Biochemist: The target is an Rha family transcriptional regulator from Aquitalea sp. USM4, possibly just one domain of it, and the binder is a 64-residue minibinder.

Target: MEPIDKAISLAGNPTRLAKLVGLSQPTVRAWKLREKRIEADNVLKVSAALGYQVTPHELRPDIYPFETDAIPHEFREVLKEGK

Starting binder: QKFSSKERAKINQIAVEMADKYGALDPYFIAALFLKVVKSSDSVKEAEKLIEKLVKERAKELNQ

The predicted pose of the binder on its target:
Amino acid sequence: MEPIDKAISLAGNPTRLAKLVGLSQPTVRAWKLREKRIEADNVLKVSAALGYQVTPHELRPDIYPFETDAIPHEFREVLKEGK
Amino acid sequence: QKFSSKERAKINQIAVEMADKYGALDPYFIAALFLKVVKSSDSVKEAEKLIEKLVKERAKELNQ
């Protein structure tokens, strides 16, 4: 499963994800189809709005090379669990 | 840590849906709301009640 597909699922649908971050639905669809990579600013908005359940690293590992990059400390504590 | 990954996903979905319903859909508000609710609630049912309260308060602030 691609990280952007997980993000869409967590938001509910592509339209709600787009609305959540102030973008158009065609923009989110372009991400899903890999026609356009999600921009750095939008990575942070998407990830934050979904409680970092899809991380900046997952969305753009070329920009955020470490698993916890751009995740606030408080969210790391909340997201801890045994798998 | 009080909630499983499945429960956290459900809580986040409720927060997004509730914020959308009341016109308070903003990524950083949702992030703060989610964090507060997960830290202070002992069940998904409690989380949902708190989400609705806080979302309604936020929507009121934005519109007035």
């Amino acid at each position: 499963m691609e990280p952007i597909d997980k993000a869409i699922s967590l938001a509910g649908n592509p339209t709600r994800l787009a609305k959540l971050v102030g973008l158009s639905q065609p923009t989110v669809r372009a991400w899903k189809l890999r026609e356009k990579r999600i921009e750095a600013d939008n990575v942070l908005k998407v990830s934050a709005a979904l409680g970092y359940q899809v991380t900046p690293h997952e969305l753009r590992p070329d920009i955020y090379p470490f698993e916890t990059d751009a995740i606030p400390h408080e969210f790391r504590e909340v997201l801890k669990e045994g798998k | 840590q009080k909630f499983s990954s499945k429960e956290r996903a459900k809580i986040n979905q409720i927060a997004v849906e509730m914020a959308d319903k009341y016109g308070a859909l903003d990524p950083y508000f949702i992030a703060a709301l989610f964090l507060k609710v997960v830290k202070s609630s002992d069940s998904v049912k409690e989380a949902e009640k708190l989400i609705e309260k806080l979302v309604k308060e936020r929507a009121k602030e934005l519109n007035q």

Where does the binder sit?

Structural biologist: On a mostly helical surface. Target L10, L20, A49, L50, F75, V78 and L79 offer hydrophobic contacts, with charged R16, K19, E74 and E81 nearby. The binder approaches mainly with its first two helices. All structures and outcomes here are computed predictions of the interface, not measurements.

Biochemist: Round one is Q1R. The binder's N-terminal glutamine lies against target E81.

Structural biologist: The design ranks about the same, so Q1 stays. Arginine could pair with glutamate, but it finds no lasting partner, perhaps because the chain end is mobile.

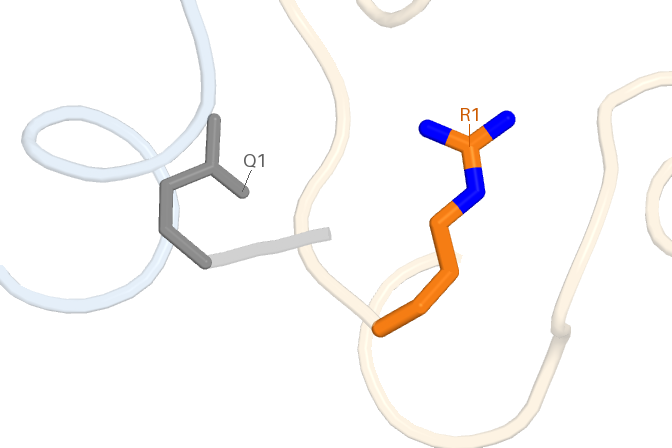
Q1R, with the old side chain gray and the new orange; target residues, blue in close-ups, are too distant to appear here. In every panel, a dashed line is a polar contact in that particular model; the description keeps to bonds found in a majority of the models.

Biochemist: What about V16T, in helix 1, where valine touches target R16?

Structural biologist: That gives a large predicted gain and becomes the best design so far. T16 rests on target L20, and binder A31 reaches target F75, although binder E17 loses its salt bridge to target R16. Threonine is valine's size but more polar, which may suit this partly charged patch. The contacts don't fully explain so big an effect.

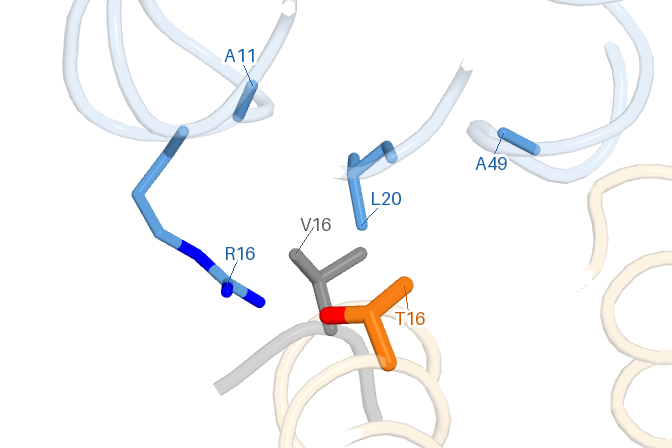
V16T beside target A11, R16, L20 and A49.

Biochemist: Next is L25Y/K60R. L25, in the loop after helix 1, covers target K19 and L20, while K60 in helix 3 has no stable target contact.

Structural biologist: It is a far poorer predicted binder, and the model cannot place it reliably. I suspect the tyrosine, since position 25 is at the interface, but this pair cannot separate the two.

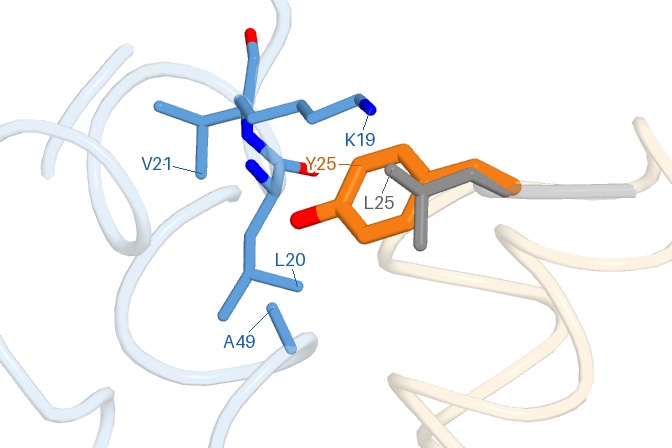
L25Y overlaid on the earlier pose, near target K19, L20 and V21.

Biochemist: And R8P/N12D, both in helix 1? R8 forms a salt bridge with target E81. N12 hydrogen-bonds to the backbone of target A49 and touches L50.

Structural biologist: Predicted affinity decreases sharply, leaving no trustworthy pose. Proline tends to break helices, and aspartate cannot donate the hydrogen bond that asparagine can. Either could be responsible.

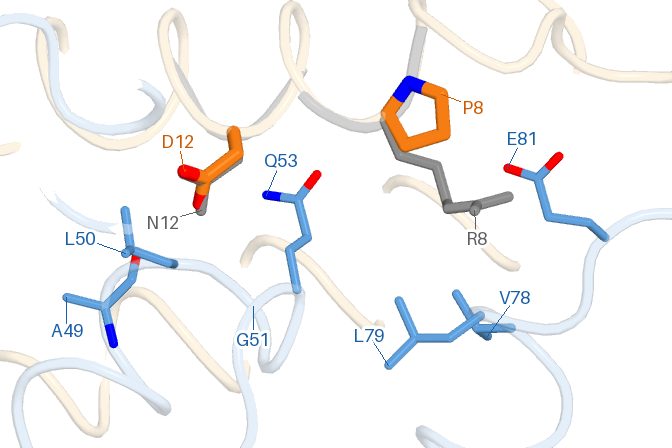
R8P/N12D overlaid on the earlier pose, near target A49, L50, L79 and E81.

Biochemist: N12M/L25Y also replaces that asparagine by target A49 and L50, along with the leucine on target K19 and L20.

Structural biologist: It ranks far worse, and its placement is uncertain. Two failing variants now share L25Y, so we learn little about methionine at 12.

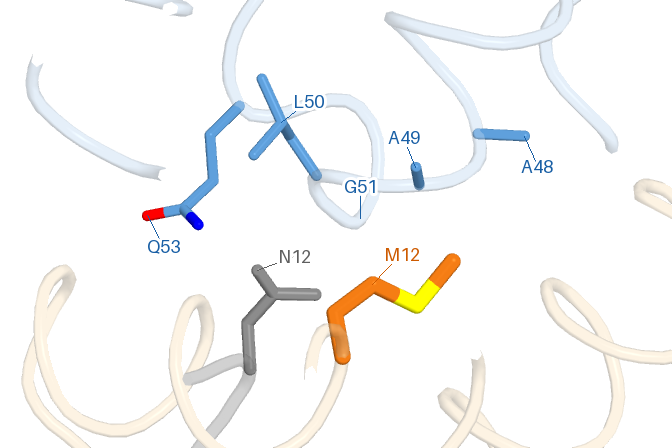
N12M near target A49, L50 and Q53.

Biochemist: What does E17H/D20S do? In helix 1, E17 now only grazes target R16, while D20 makes salt bridges to target R16 and K19.

Structural biologist: The design is much less likely to bind, by the model, which settles on no clear arrangement. Two negative charges vanish opposite a positive patch. D20 has more contacts to lose, so it is the likelier cause.

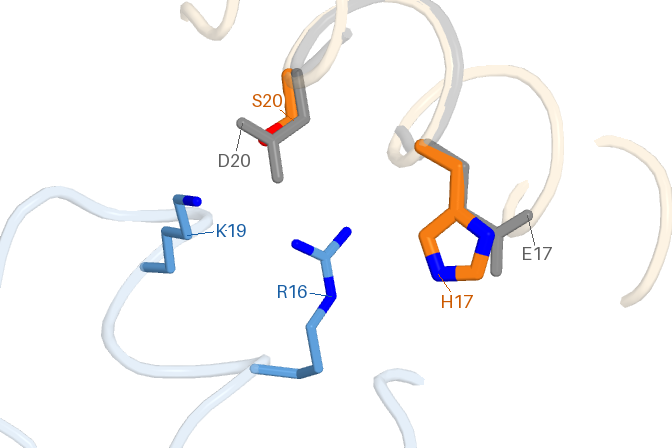
E17H/D20S overlaid on the earlier pose, facing target R16 and K19.

Biochemist: Then P27M/I30M, early in helix 2. P27 meets target V21, K45 and A49, and I30 sits on target A49.

Structural biologist: A large predicted loss. M27 keeps target K45 and A49 and adds a backbone hydrogen bond to target L20, which M30 also touches. Binder T16 slips off that leucine, and binder N12 loses its hydrogen bond. Proline's rigidity may help set the start of this helix, though neither substitution is tested alone.

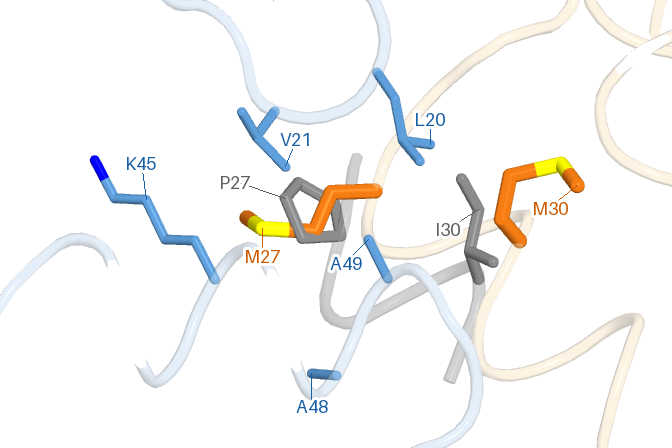
P27M/I30M among target L20, V21, K45 and A49.

Biochemist: E52D shortens a helix 3 side chain that makes no regular contact with the target.

Structural biologist: Predicted affinity is essentially unchanged, and E52 is kept. Aspartate preserves the charge and also stays clear of the target, which probably explains the indifference.

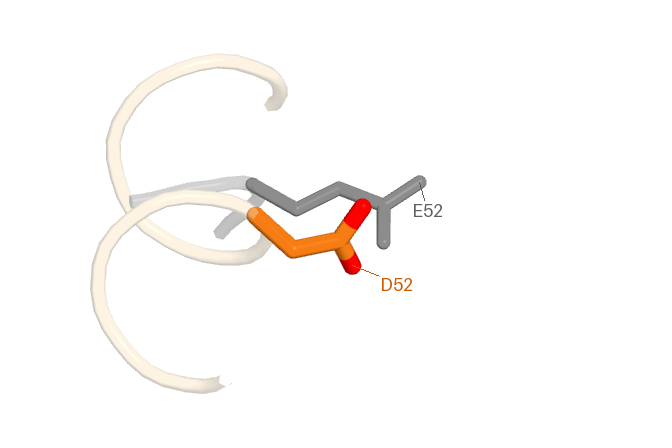
E52D, with no target residue near enough to show.

Biochemist: Now L25Y comes alone, replacing the leucine against target K19 and L20.

Structural biologist: It ranks far worse, with no dependable pose. Tyrosine is therefore sufficient to account for both earlier losses involving it. Its broad, rigid ring may not fit where leucine does.

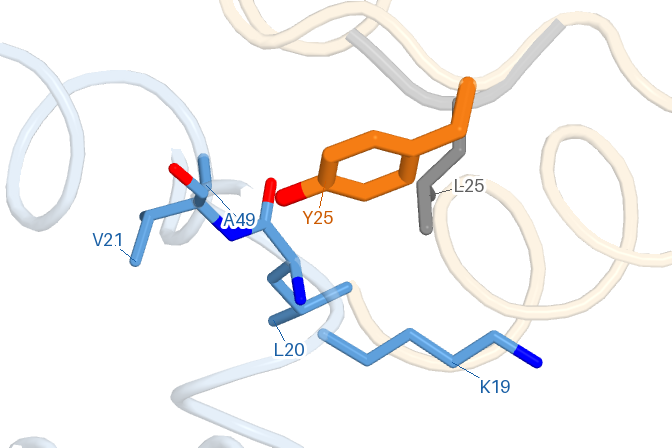
L25Y overlaid on the earlier pose, beside target K19, L20 and A49.

Biochemist: How about L25K/I30F, changing that same leucine and the isoleucine on target A49?

Structural biologist: Predicted affinity falls steeply, and the binder's position is unresolved. Lysine would bring positive charge near target K19, and phenylalanine could crowd the surface around target A49. I can't apportion the blame.

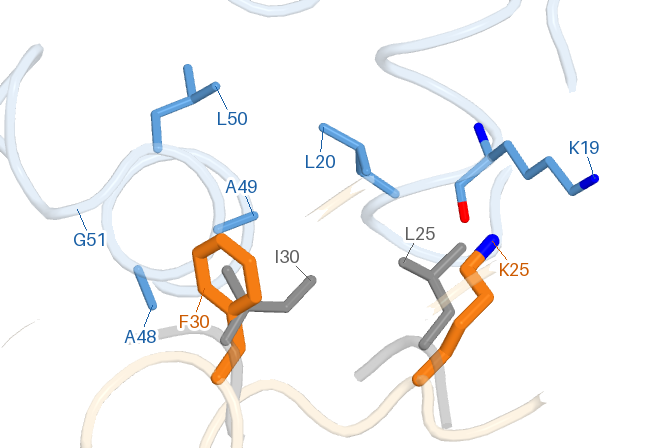
L25K/I30F overlaid on the earlier pose, near target K19, L20 and A49.

Biochemist: I30G removes the side chain touching target A49 altogether.

Structural biologist: The result is a much poorer predicted binder, without a convincing pose. Glycine gives up hydrophobic contact and tends to loosen helices, and both may matter here.

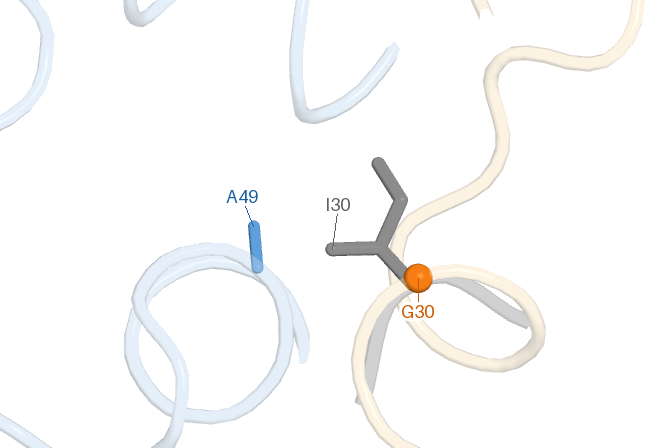
I30G opposite target A49.

Biochemist: Next, L25V/L35I/V38T. L25 covers target K19 and L20. In helix 2, L35 contacts target E74, F75 and V78, and V38 touches target V78.

Structural biologist: Another large predicted loss, with no reliable docking. Each substitution looks mild, but two add branching close to the backbone and the third puts a hydroxyl into a nonpolar contact. Together they may spoil the fit.

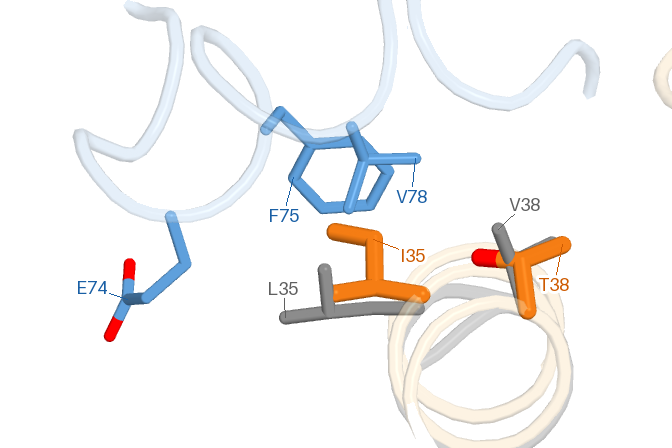
L35I and V38T overlaid on the earlier pose, near target E74, F75 and V78.

Biochemist: What about N12M/I30M? N12 bonds to the backbone of target A49 and touches L50, while I30 rests on that same alanine.

Structural biologist: Predicted affinity increases, making this the best design so far. M12 gives up the hydrogen bond but spans target L10 and L50, and M30 reaches target L20. Binder Q13 and T16 gain hydrogen bonds to the backbone of target S9 and L10, respectively, as T16 leaves target L20.

Long, flexible, nonpolar side chains seem to suit these leucines, though the credit belongs to the pair. Both methionines appear in earlier losses, which casts suspicion on their partners there, L25Y and P27M.

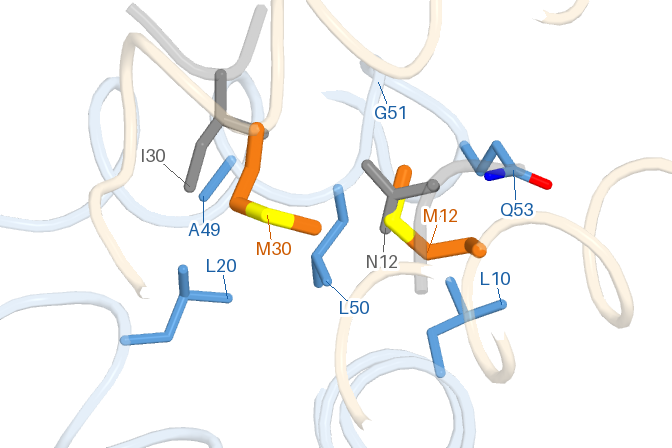
N12M/I30M among target L10, L20, A49 and L50.

Biochemist: On that design, S5R changes a helix 1 serine that just brushes target Q53 and E81.

Structural biologist: The ranking hardly moves, so serine remains. R5 only skims target Q53 and forms no salt bridge with target E81. An opposite charge nearby evidently doesn't guarantee pairing.

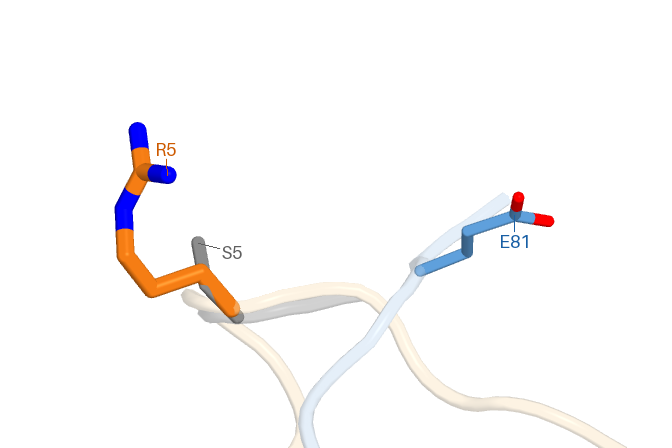
S5R near target E81.

Biochemist: And E17N/M30R/F34A? E17 touches target R16, M30 lies on target L20, and F34 in helix 2 contacts target G51, Q53 and F75.

Structural biologist: By the model, binding becomes far less likely, and no pose is credible. Burying arginine against leucine and removing an aromatic ring could each be costly, but the three effects are entangled.

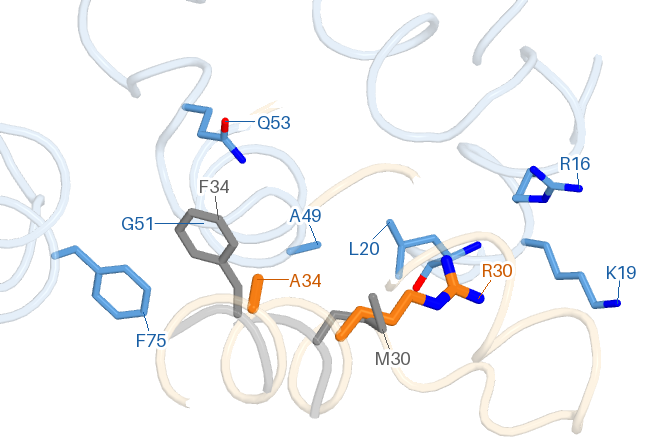
M30R and F34A overlaid on the earlier pose, near target L20, G51, Q53 and F75.

Biochemist: Now Q1S/R8L/E17K. Q1 touches target E81, R8 lies on target L79 with a salt bridge to E81, and E17 leans on target R16.

Structural biologist: This is a better predicted binder and takes over as the best design so far. S1 touches target V78 and hydrogen-bonds to the backbone of target V78, K80 and G82. L8 keeps the contact with target L79, and its backbone bonds to target Q53. K17 still meets target R16 despite the like charge. Binder Q13 adds a hydrogen bond to target S9, and binder K39 a salt bridge to target E74.

A small first residue may let the chain end tuck in, though no substitution is isolated. Neither the R8 salt bridge nor an acid at 17 appears essential, which points back to proline or aspartate in R8P/N12D, and to serine in E17H/D20S.

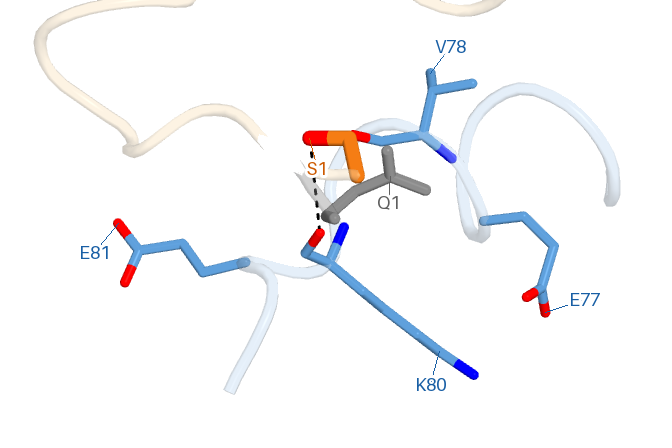
Q1S beside target V78, K80 and E81.

Biochemist: What happens with F3L/L25K? F3, in the opening loop, scarcely reaches target E81 and G82, and L25 still covers target K19 and L20.

Structural biologist: It ranks far worse. L3 has no persistent contact, and K25 keeps target K19 but loses L20. Binder S1 also sheds its contacts with target V78 and a backbone bond to target K80. Lysine may be a poor substitute on this nonpolar spot, although F3L could be what unsettles the N-terminus.

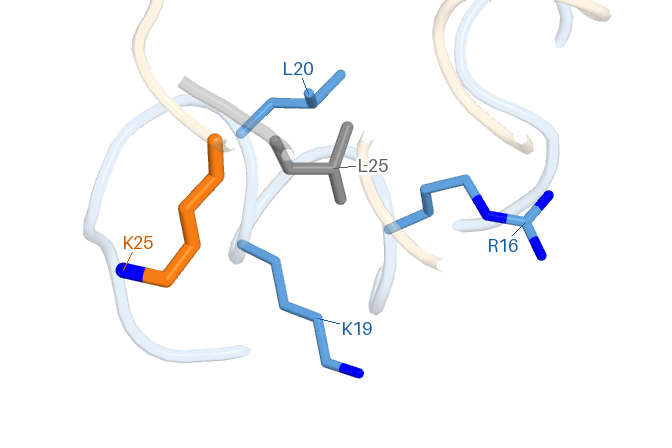
L25K near target R16, K19 and L20.

Biochemist: Then M30V/L35F. M30 now bridges target L20 and A49, and L35 sits against target E74, F75 and V78.

Structural biologist: The predicted loss is large. V30 retains only target L20. F35 keeps leucine's partners, but neighboring binder F34 loses target F75, and binder P27 loses target K45. A shorter residue at 30 and a bulkier one at 35 may together unseat helix 2.

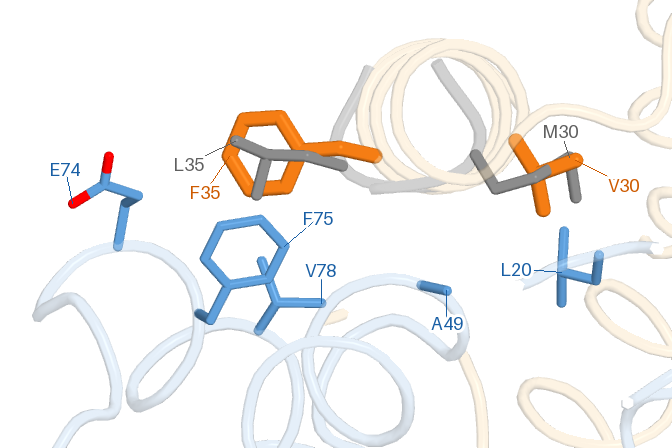
M30V/L35F with target L20, A49, E74, F75 and V78.

Biochemist: And M30L, replacing just that methionine between target L20 and A49?

Structural biologist: Predicted affinity decreases, though less drastically. L30 touches target L20 but misses A49, and binder K39 loses its salt bridge to target E74. Methionine's unbranched reach probably helps it meet both sides, since hydrophobicity alone doesn't reproduce the fit.

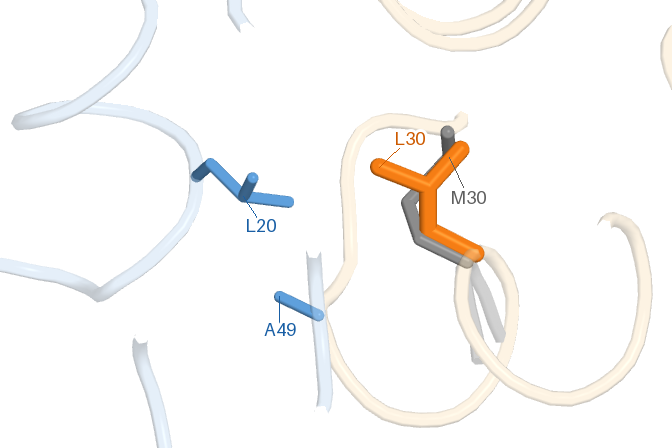
M30L beside target L20 and A49.

Biochemist: Which design comes out best overall?

Structural biologist: The one carrying Q1S/R8L/N12M/V16T/E17K/I30M. It ranks far better than the start, and its interface is predicted with confidence.

Final binder: SKFSSKELAKIMQIATKMADKYGALDPYFMAALFLKVVKSSDSVKEAEKLIEKLVKERAKELNQ

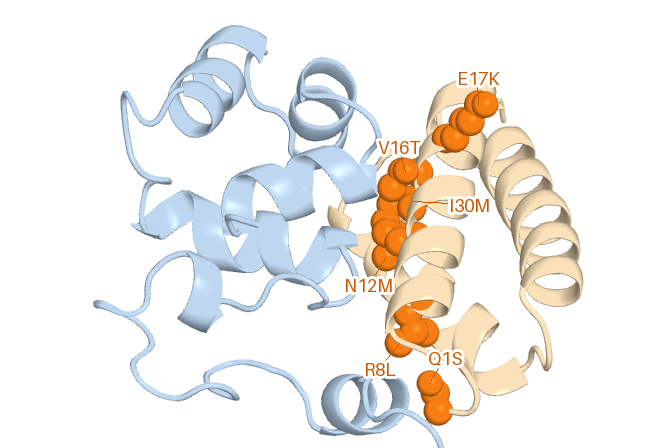
The final complex, with the target pale blue, the binder pale orange and the substituted side chains as orange spheres.

Biochemist: So what does this target want from a binder?

Structural biologist: The predictions favor well-fitted hydrophobic contacts with polar ones around them. The clearest single-substitution evidence supports threonine at binder position 16, which ends up hydrogen-bonding to the backbone of target L10 and A11; leucine at 25, against target K19 and L20; and methionine at 30, spanning target L20 and A49.

Combined substitutions suggest methionine at 12 for target L10 and L50, aspartate at 20 for target R16 and K19, and proline at 27 by target K45 and A49. They also support keeping binder F34, L35 and V38 on the patch around target F75 and V78. Binder S1, L8 and K17 are favored as a set.

Avoid tyrosine at 25 and glycine or leucine at 30, and be wary of proline within helix 1 or charges in the nonpolar contacts. Arginine at 1 or 5 brings no predicted benefit, despite target E81 lying close by.